# Designing a minibinder for a Nitrospinaceae kinase

The target is a putative serine/threonine protein kinase from Nitrospinaceae, possibly just one domain of it.

Target sequence: MIEIPGGEVVVGDEGKERTVHVDAFFIDEHEVTNAEYGEVVATHEYREGAAGHPVTHVTFHEAQAYCEKRKARLPTGDEWEKAARGTDGRLYPWGNTLARRKPHPFYSGVVKKTAGSNRKDVSPYGVRDMAGSVWEWTDAGDGDQRETRGGLWNLHLDFEYSKTLDRNRLPADSRFLFLGFRCARSAN

Starting binder: GKSPNGYTKVDVAITYKDKNGEEIFVRFPVDPSLTDDEVKEETKKFMKEHGIKEKDVLLIEVVRYNR

A model of the two together, with the target as the first chain:
Amino acid sequence: MIEIPGGEVVVGDEGKERTVHVDAFFIDEHEVTNAEYGEVVATHEYREGAAGHPVTHVTFHEAQAYCEKRKARLPTGDEWEKAARGTDGRLYPWGNTLARRKPHPFYSGVVKKTAGSNRKDVSPYGVRDMAGSVWEWTDAGDGDQRETRGGLWNLHLDFEYSKTLDRNRLPADSRFLFLGFRCARSAN
Amino acid sequence: GKSPNGYTKVDVAITYKDKNGEEIFVRFPVDPSLTDDEVKEETKKFMKEHGIKEKDVLLIEVVRYNR
């Protein structure tokens, strides 16, 4: 896990920004892998060669239960956003500088295999895969509608789909090939 | 606004193998009011436009957002 210092952070969509305090916390450097998940969930199966890939097809509740067994939790939305964005209000984990590509009408990318393997997808704190890889459950949302964060497997990191602000709400019992998680814990 | 069926956004996600054996993921929007059959037709249209053959498809997922 990587330690993220406590302090103020700018969060929220462009034009709706707010400054919040986030206490110091630890967050996983990359999404939880099939091998890591299988150490806690003994019935977990995955194809040969996928041990280092992000675990996916897990519900919000399964992700939360895994983190709890590690004496951790899902990150809050604000924690996730700080880990990806830092304190300077940057649009992407690597900054505000983009490739000179216009937004596409659709998302396209190569499915990434090993968690943390994209050397360009690194936040200011060294947290990996926050712009790409898979969507991640967070402990944000209302009732059964839980918030996911992160971009997906992108052939090139596109600002439209890779923003530190990008989020969706899905039913807590959703399972998708592109939906996994990482854990966090309080530093104190 | 929400569509008549309560969704604000609907995407189709396709995972397939390209000619080099790489697993490619695409996600494209469709009209949130489409029926399941209409979504299937839009998916077939997208696949034809982008040279994605049914034999190469690993998974198709429909993501329905309620915001």

All structures and outcomes here are computed predictions, not measurements.

## The second and third strands

Problem: In the binder's second strand, R27 packs against target Y107, W135 and L152 and forms a backbone hydrogen bond with Y107. Does R27→M gain or lose predicted affinity relative to the starting design?

Solution: It gains predicted affinity and becomes the baseline. M27 keeps the backbone bond and lies against target W135, L152 and F178. A flexible, uncharged side chain probably suits this hydrophobic patch better than a charged one.

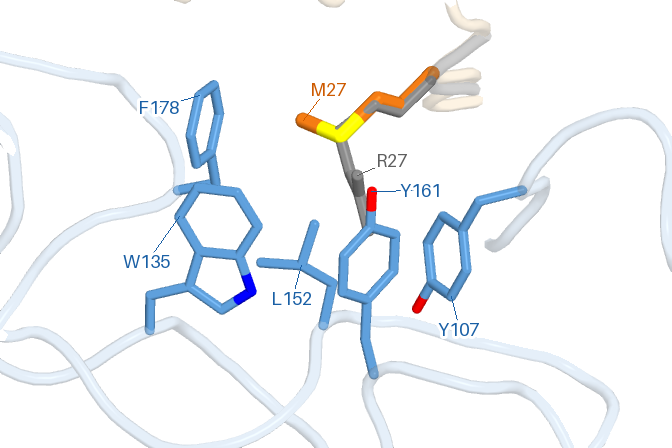
R27→M beside target Y107, W135, L152, Y161 and F178, with the old side chain gray, the new one orange and target residues blue. Throughout, dashed lines are the polar contacts of just the one model drawn; the description keeps to bonds found in a majority of the models.

Problem: In the third strand, binder E61 rests on target F176, L177 and F178 and hydrogen-bonds to the L177 backbone, while binder V62 only grazes F176. Up, down or flat: predicted binding after E61→R and V62→L?

Solution: Far down. The candidate has no reliable modelled pose. Arginine's side chain cannot accept a hydrogen bond as glutamate's does, which may matter, but the two changes cannot be separated.

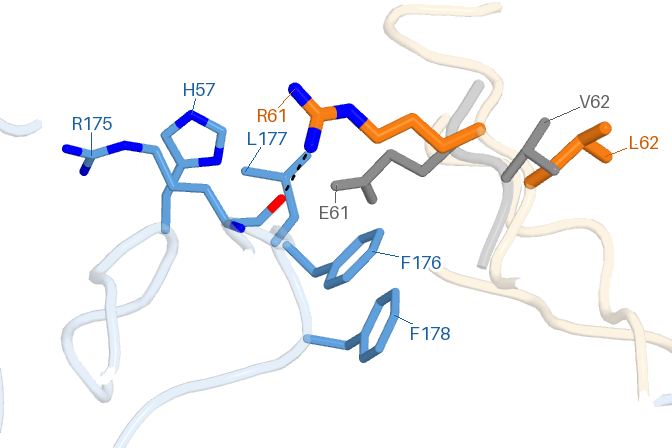
E61→R and V62→L near target H57 and R175 through F178.

## The first strand and the chain ends

Problem: Binder V10, in the first strand, makes no lasting contact with the target. Is the V10→A candidate predicted to be a stronger binder?

Solution: Yes, much stronger, and it becomes the baseline. A10 makes no lasting contact either, and binder M27 leaves target W135. However, binder Y7 now hydrogen-bonds to target Q145, binder N66 pairs backbones with target R169, and binder R67 meets target Y161. The smaller side chain may let the binder settle so that both chain ends reach the target.

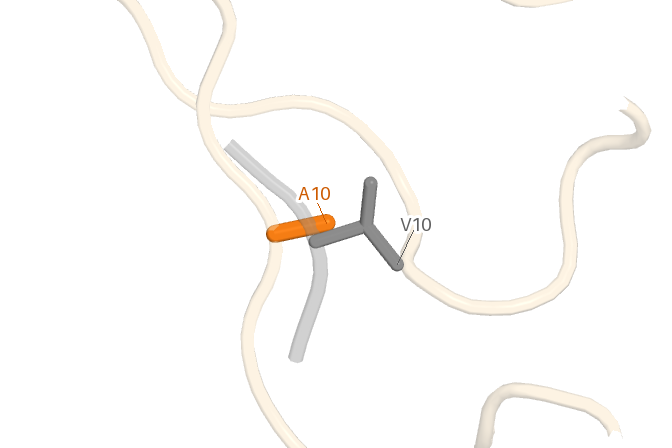
V10→A, with no target residue near enough to draw.

Problem: Binder loop residue Y7 hydrogen-bonds to target Q145 and touches P171, and binder N66 pairs backbones with target R169. Describe the effect of Y7→F and N66→A on predicted affinity.

Solution: Predicted affinity falls. F7, lacking the hydroxyl, has no persistent target contact. A66 keeps the backbone bond and touches target Q145 and R169, while binder R67 loses target Y161 and a salt bridge to D166. Looser chain ends may be the cause, though neither change is isolated.

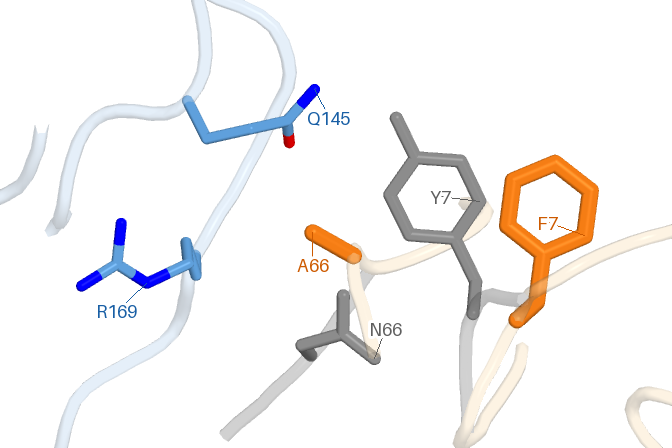
N66→A and Y7→F with target Q145 and R169, the old binder overlaid on the new pose.

## The third strand and the terminal loops

Problem: Binder E61 bonds to the target's L177 backbone, and binder R67 touches target Y161 and forms a salt bridge with D166. How do E61→I and R67→H change predicted affinity?

Solution: They probably lower it greatly, and no dependable pose emerges. The candidate gives up both a hydrogen-bond acceptor and a reliable positive charge, so either loss could be responsible.

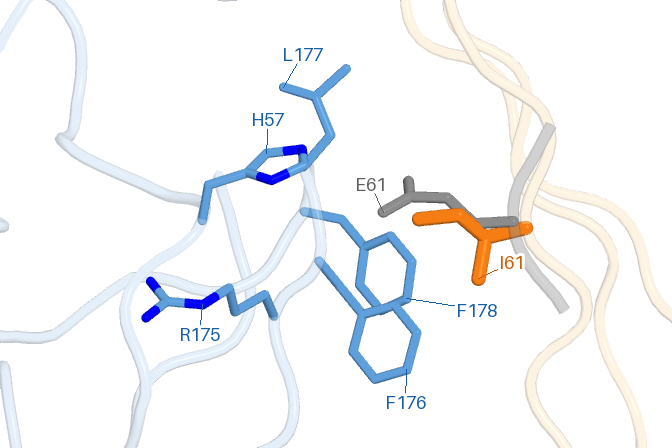
E61→I near target H57 and R175 through F178.

Problem: Binder L59, in the third strand, packs against target L177. Explain whether L59→I gains or loses predicted affinity.

Solution: It loses a great deal of predicted affinity. I59 only brushes target L177, and binder Y7, N66 and R67 lose their links to target Q145, R169 and Y161. Isoleucine branches closer to the backbone than leucine, so it may reach L177 poorly and shift the whole binder.

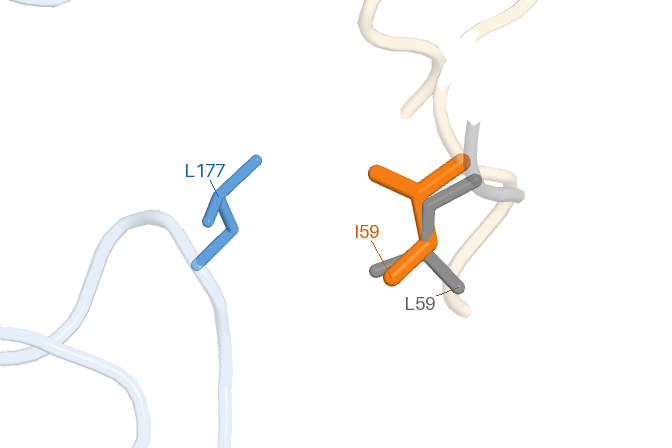
L59→I beside target L177.

Problem: Binder K2, in the N-terminal loop, has no regular partner on the target. Up, down or flat: predicted binding after K2→L?

Solution: Flat, so the baseline stays. L2 finds no partner either, which probably explains the tolerance. Binder I24 picks up target G109 and binder E23 lets go of target V111, with little net effect.

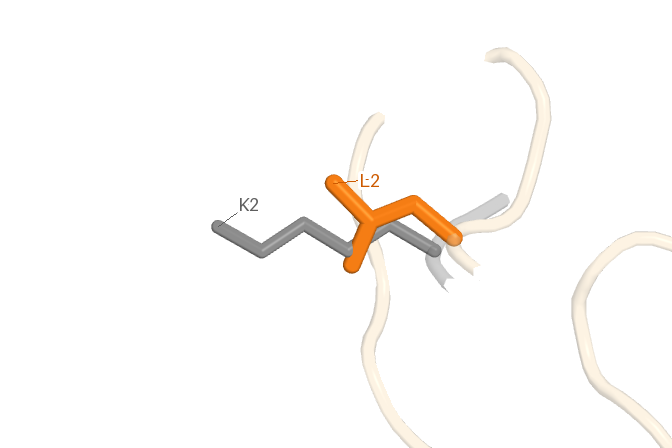
K2→L, with no target residue close enough to show.

## Along the target's 105–112 loop

Problem: Binder E23, in the second strand, forms a salt bridge with target R47, and both packs and pairs backbones with target V111. Is the E23→W candidate predicted to bind more strongly?

Solution: No, it is predicted to be much weaker. W23 keeps both V111 contacts but cannot form the salt bridge, and the distant links from binder Y7, N66 and R67 to target Q145, R169 and Y161 disappear. An acid probably suits this positively charged neighborhood better than a bulky ring.

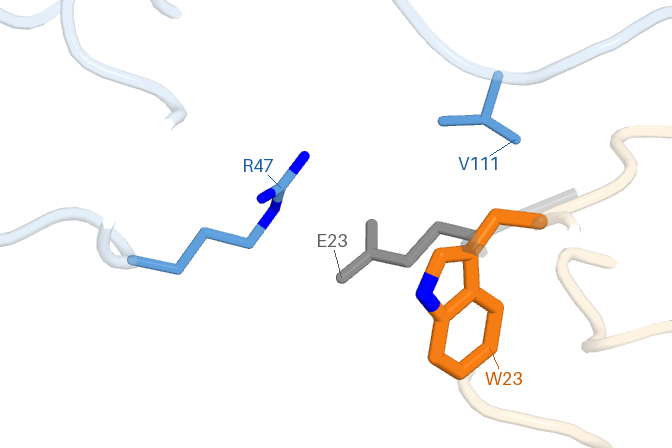
E23→W beside target R47 and V111.

Problem: Binder F25 nestles among target Y107, L152, W153 and F178 and pairs backbones with G109. Binder Y65 lies on target W135, N168 and L170. Describe what F25→Y and Y65→L do to predicted affinity.

Solution: Predicted affinity falls steeply. Y25 loses target Y107 and W153, and its backbone bond moves to V110. L65 trades target W135 for Y161. A hydroxyl may sit badly in the hydrophobic pocket, or leucine may replace the ring poorly; this candidate cannot distinguish them.

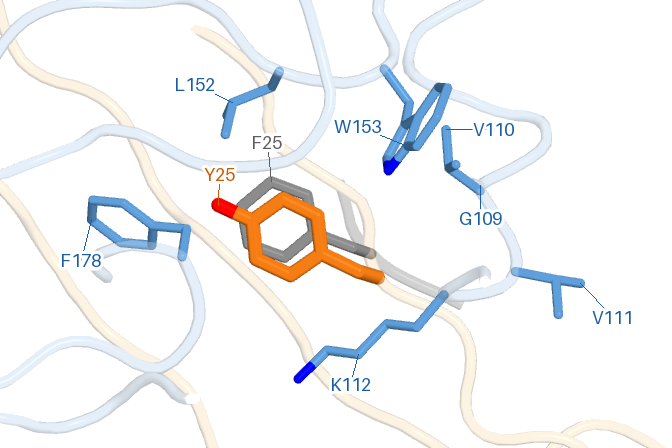
F25→Y with target G109 through K112, L152, W153 and F178.

## The third strand against the target

Problem: Binder E61 packs along target F176 to F178 and bonds to the L177 backbone. How does E61→I alone change predicted affinity?

Solution: It probably lowers it sharply, again without a trustworthy pose. This change is therefore enough to do the damage without R67→H. Isoleucine offers hydrophobic packing but no hydrogen bond, which suggests the bond matters.

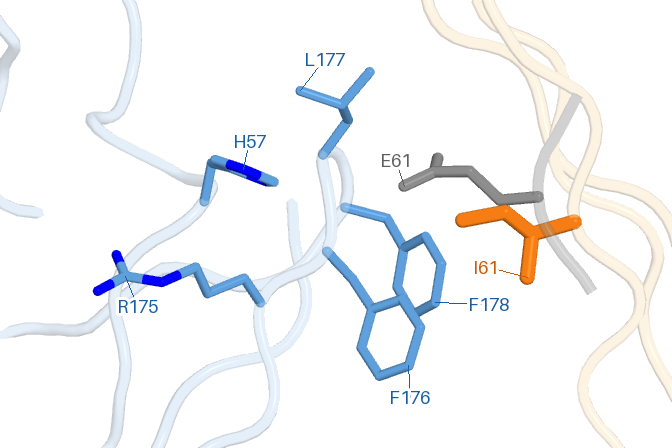
E61→I with target H57 and R175 through F178.

Problem: Two of the target residues that binder E61 touches, F176 and F178, are aromatic. Explain whether E61→W gains or loses predicted affinity.

Solution: It loses predicted affinity by a wide margin, and its placement is uncertain. Tryptophan could in principle stack with those rings, but it is bulky and cannot stand in for a carboxylate as an acceptor.

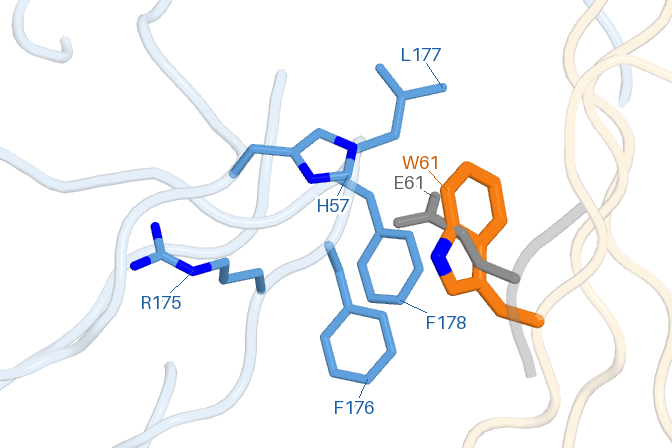
E61→W with target H57 and R175 through F178.

Problem: Leucine is closer in size to binder E61, which lies against target F176, L177 and F178. Up, down or flat: predicted binding after E61→L?

Solution: Far down, with no credible pose. Arginine, isoleucine, tryptophan and leucine differ in shape, but none has a side chain that can accept the hydrogen bond from the target's L177 backbone. That is the likeliest common cause.

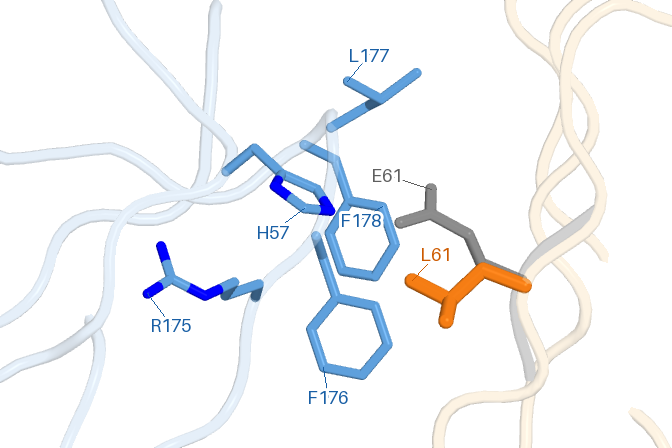
E61→L overlaid on the earlier design's pose, near target H57 and R175 through F178.

Problem: Binder N66 meets target R169 through a backbone hydrogen bond. Is the N66→I candidate predicted to be a stronger binder?

Solution: No, it is expected to bind about as well, and the baseline stays. I66 keeps the bond and adds packing against target R169. Binder R67 gains a hydrogen bond to target N168, while binder Y7 loses its bond to target Q145. The position is probably tolerant because its bond uses the backbone.

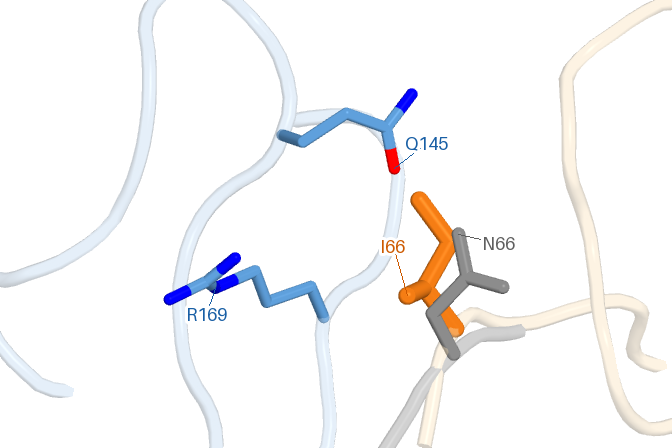
N66→I beside target Q145 and R169.

## The first two strands and the N-terminal loop

Problem: Binder N5 has no consistent target contact. Binder M27 pairs backbones with target Y107 and packs against Y107, L152 and F178. Describe the shift in predicted affinity after N5→G and M27→F.

Solution: Predicted affinity falls a long way. G5 remains without a partner, and F27 adds target W135 and Y161. Yet binder Y7 and N66 lose their bonds to target Q145 and R169. The rigid ring may displace the binder, or glycine may loosen the loop. Either way, extra local contacts do not guarantee a better prediction.

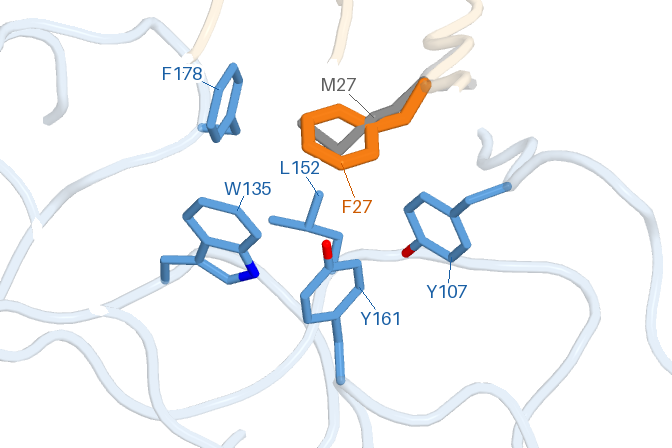
M27→F among target Y107, W135, L152, Y161 and F178.

Problem: Binder F28, in the second strand, packs against target F106. How does F28→E change predicted affinity?

Solution: It probably lowers it. E28 touches target H156 instead, and the strand shifts, with binder E23 and V26 losing target V111 and S108. A charged side chain is likely a poor substitute for ring-to-ring packing.

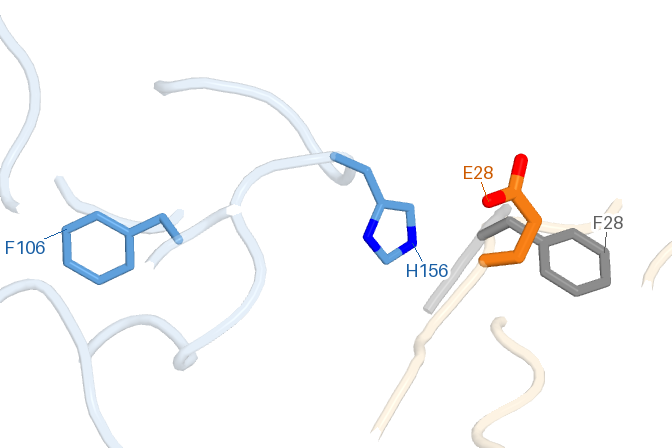
F28→E with target F106 and H156.

Problem: Binder T8 and K9, in the first strand, have no stable target contacts. Explain whether T8→N and K9→Y together gain or lose predicted affinity.

Solution: The candidate gains predicted affinity and becomes the baseline. Neither new residue holds a target contact. Binder E23 gains a salt bridge to target K112 and stops packing on V111, while binder R67 loses its salt bridge to target D166. These contacts do not clearly explain the gain, and neither change can be credited alone.

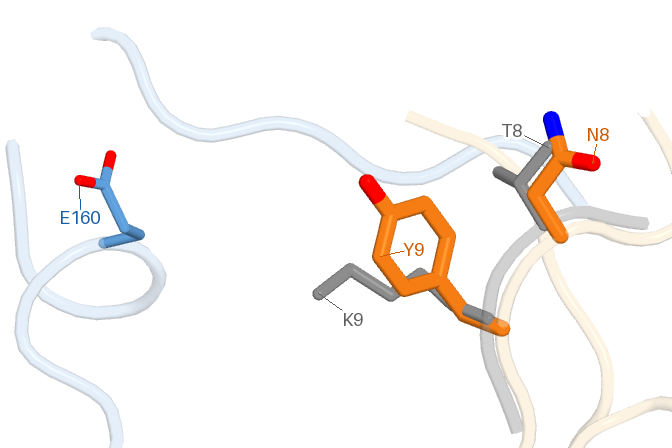
K9→Y and T8→N with target E160.

## The whole interface

The best design carries R27→M, V10→A, T8→N and K9→Y. It has a confidently modelled interface and is predicted to bind far better than the starting design.

Final binder: GKSPNGYNYADVAITYKDKNGEEIFVMFPVDPSLTDDEVKEETKKFMKEHGIKEKDVLLIEVVRYNR

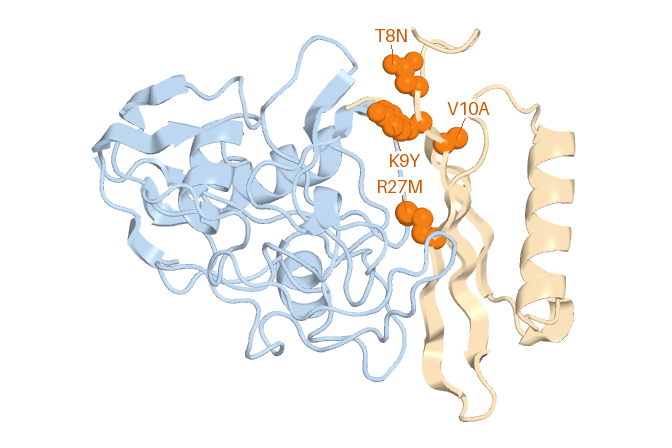
The final complex, with the target pale blue, the binder pale orange and the changed side chains as orange spheres.

The predictions favor a binder that covers target F176, L177 and F178 with its third strand. Binder position 61 is best kept as glutamate, bonded to the L177 backbone, and position 59 as leucine, with V63 packing alongside. Hydrophobic replacements at 61, and even isoleucine at 59, are best avoided.

In the binder's second strand, the predictions favor an acid at 23 near target R47 and K112, methionine at 27 against target L152 and F178, and phenylalanine at 28 on target F106. Tryptophan at 23 and glutamate at 28 are disfavored. Binder F25 and Y65 are worth keeping, and phenylalanine at 27 deserves caution, though these positions were changed that way only in pairs.

Finally, the predictions favor small alanine at binder position 10, with N8 and Y9 as a pair, and chain ends that reach target Q145, Y161 and R169. Binder positions 2 and 66 appear more forgiving.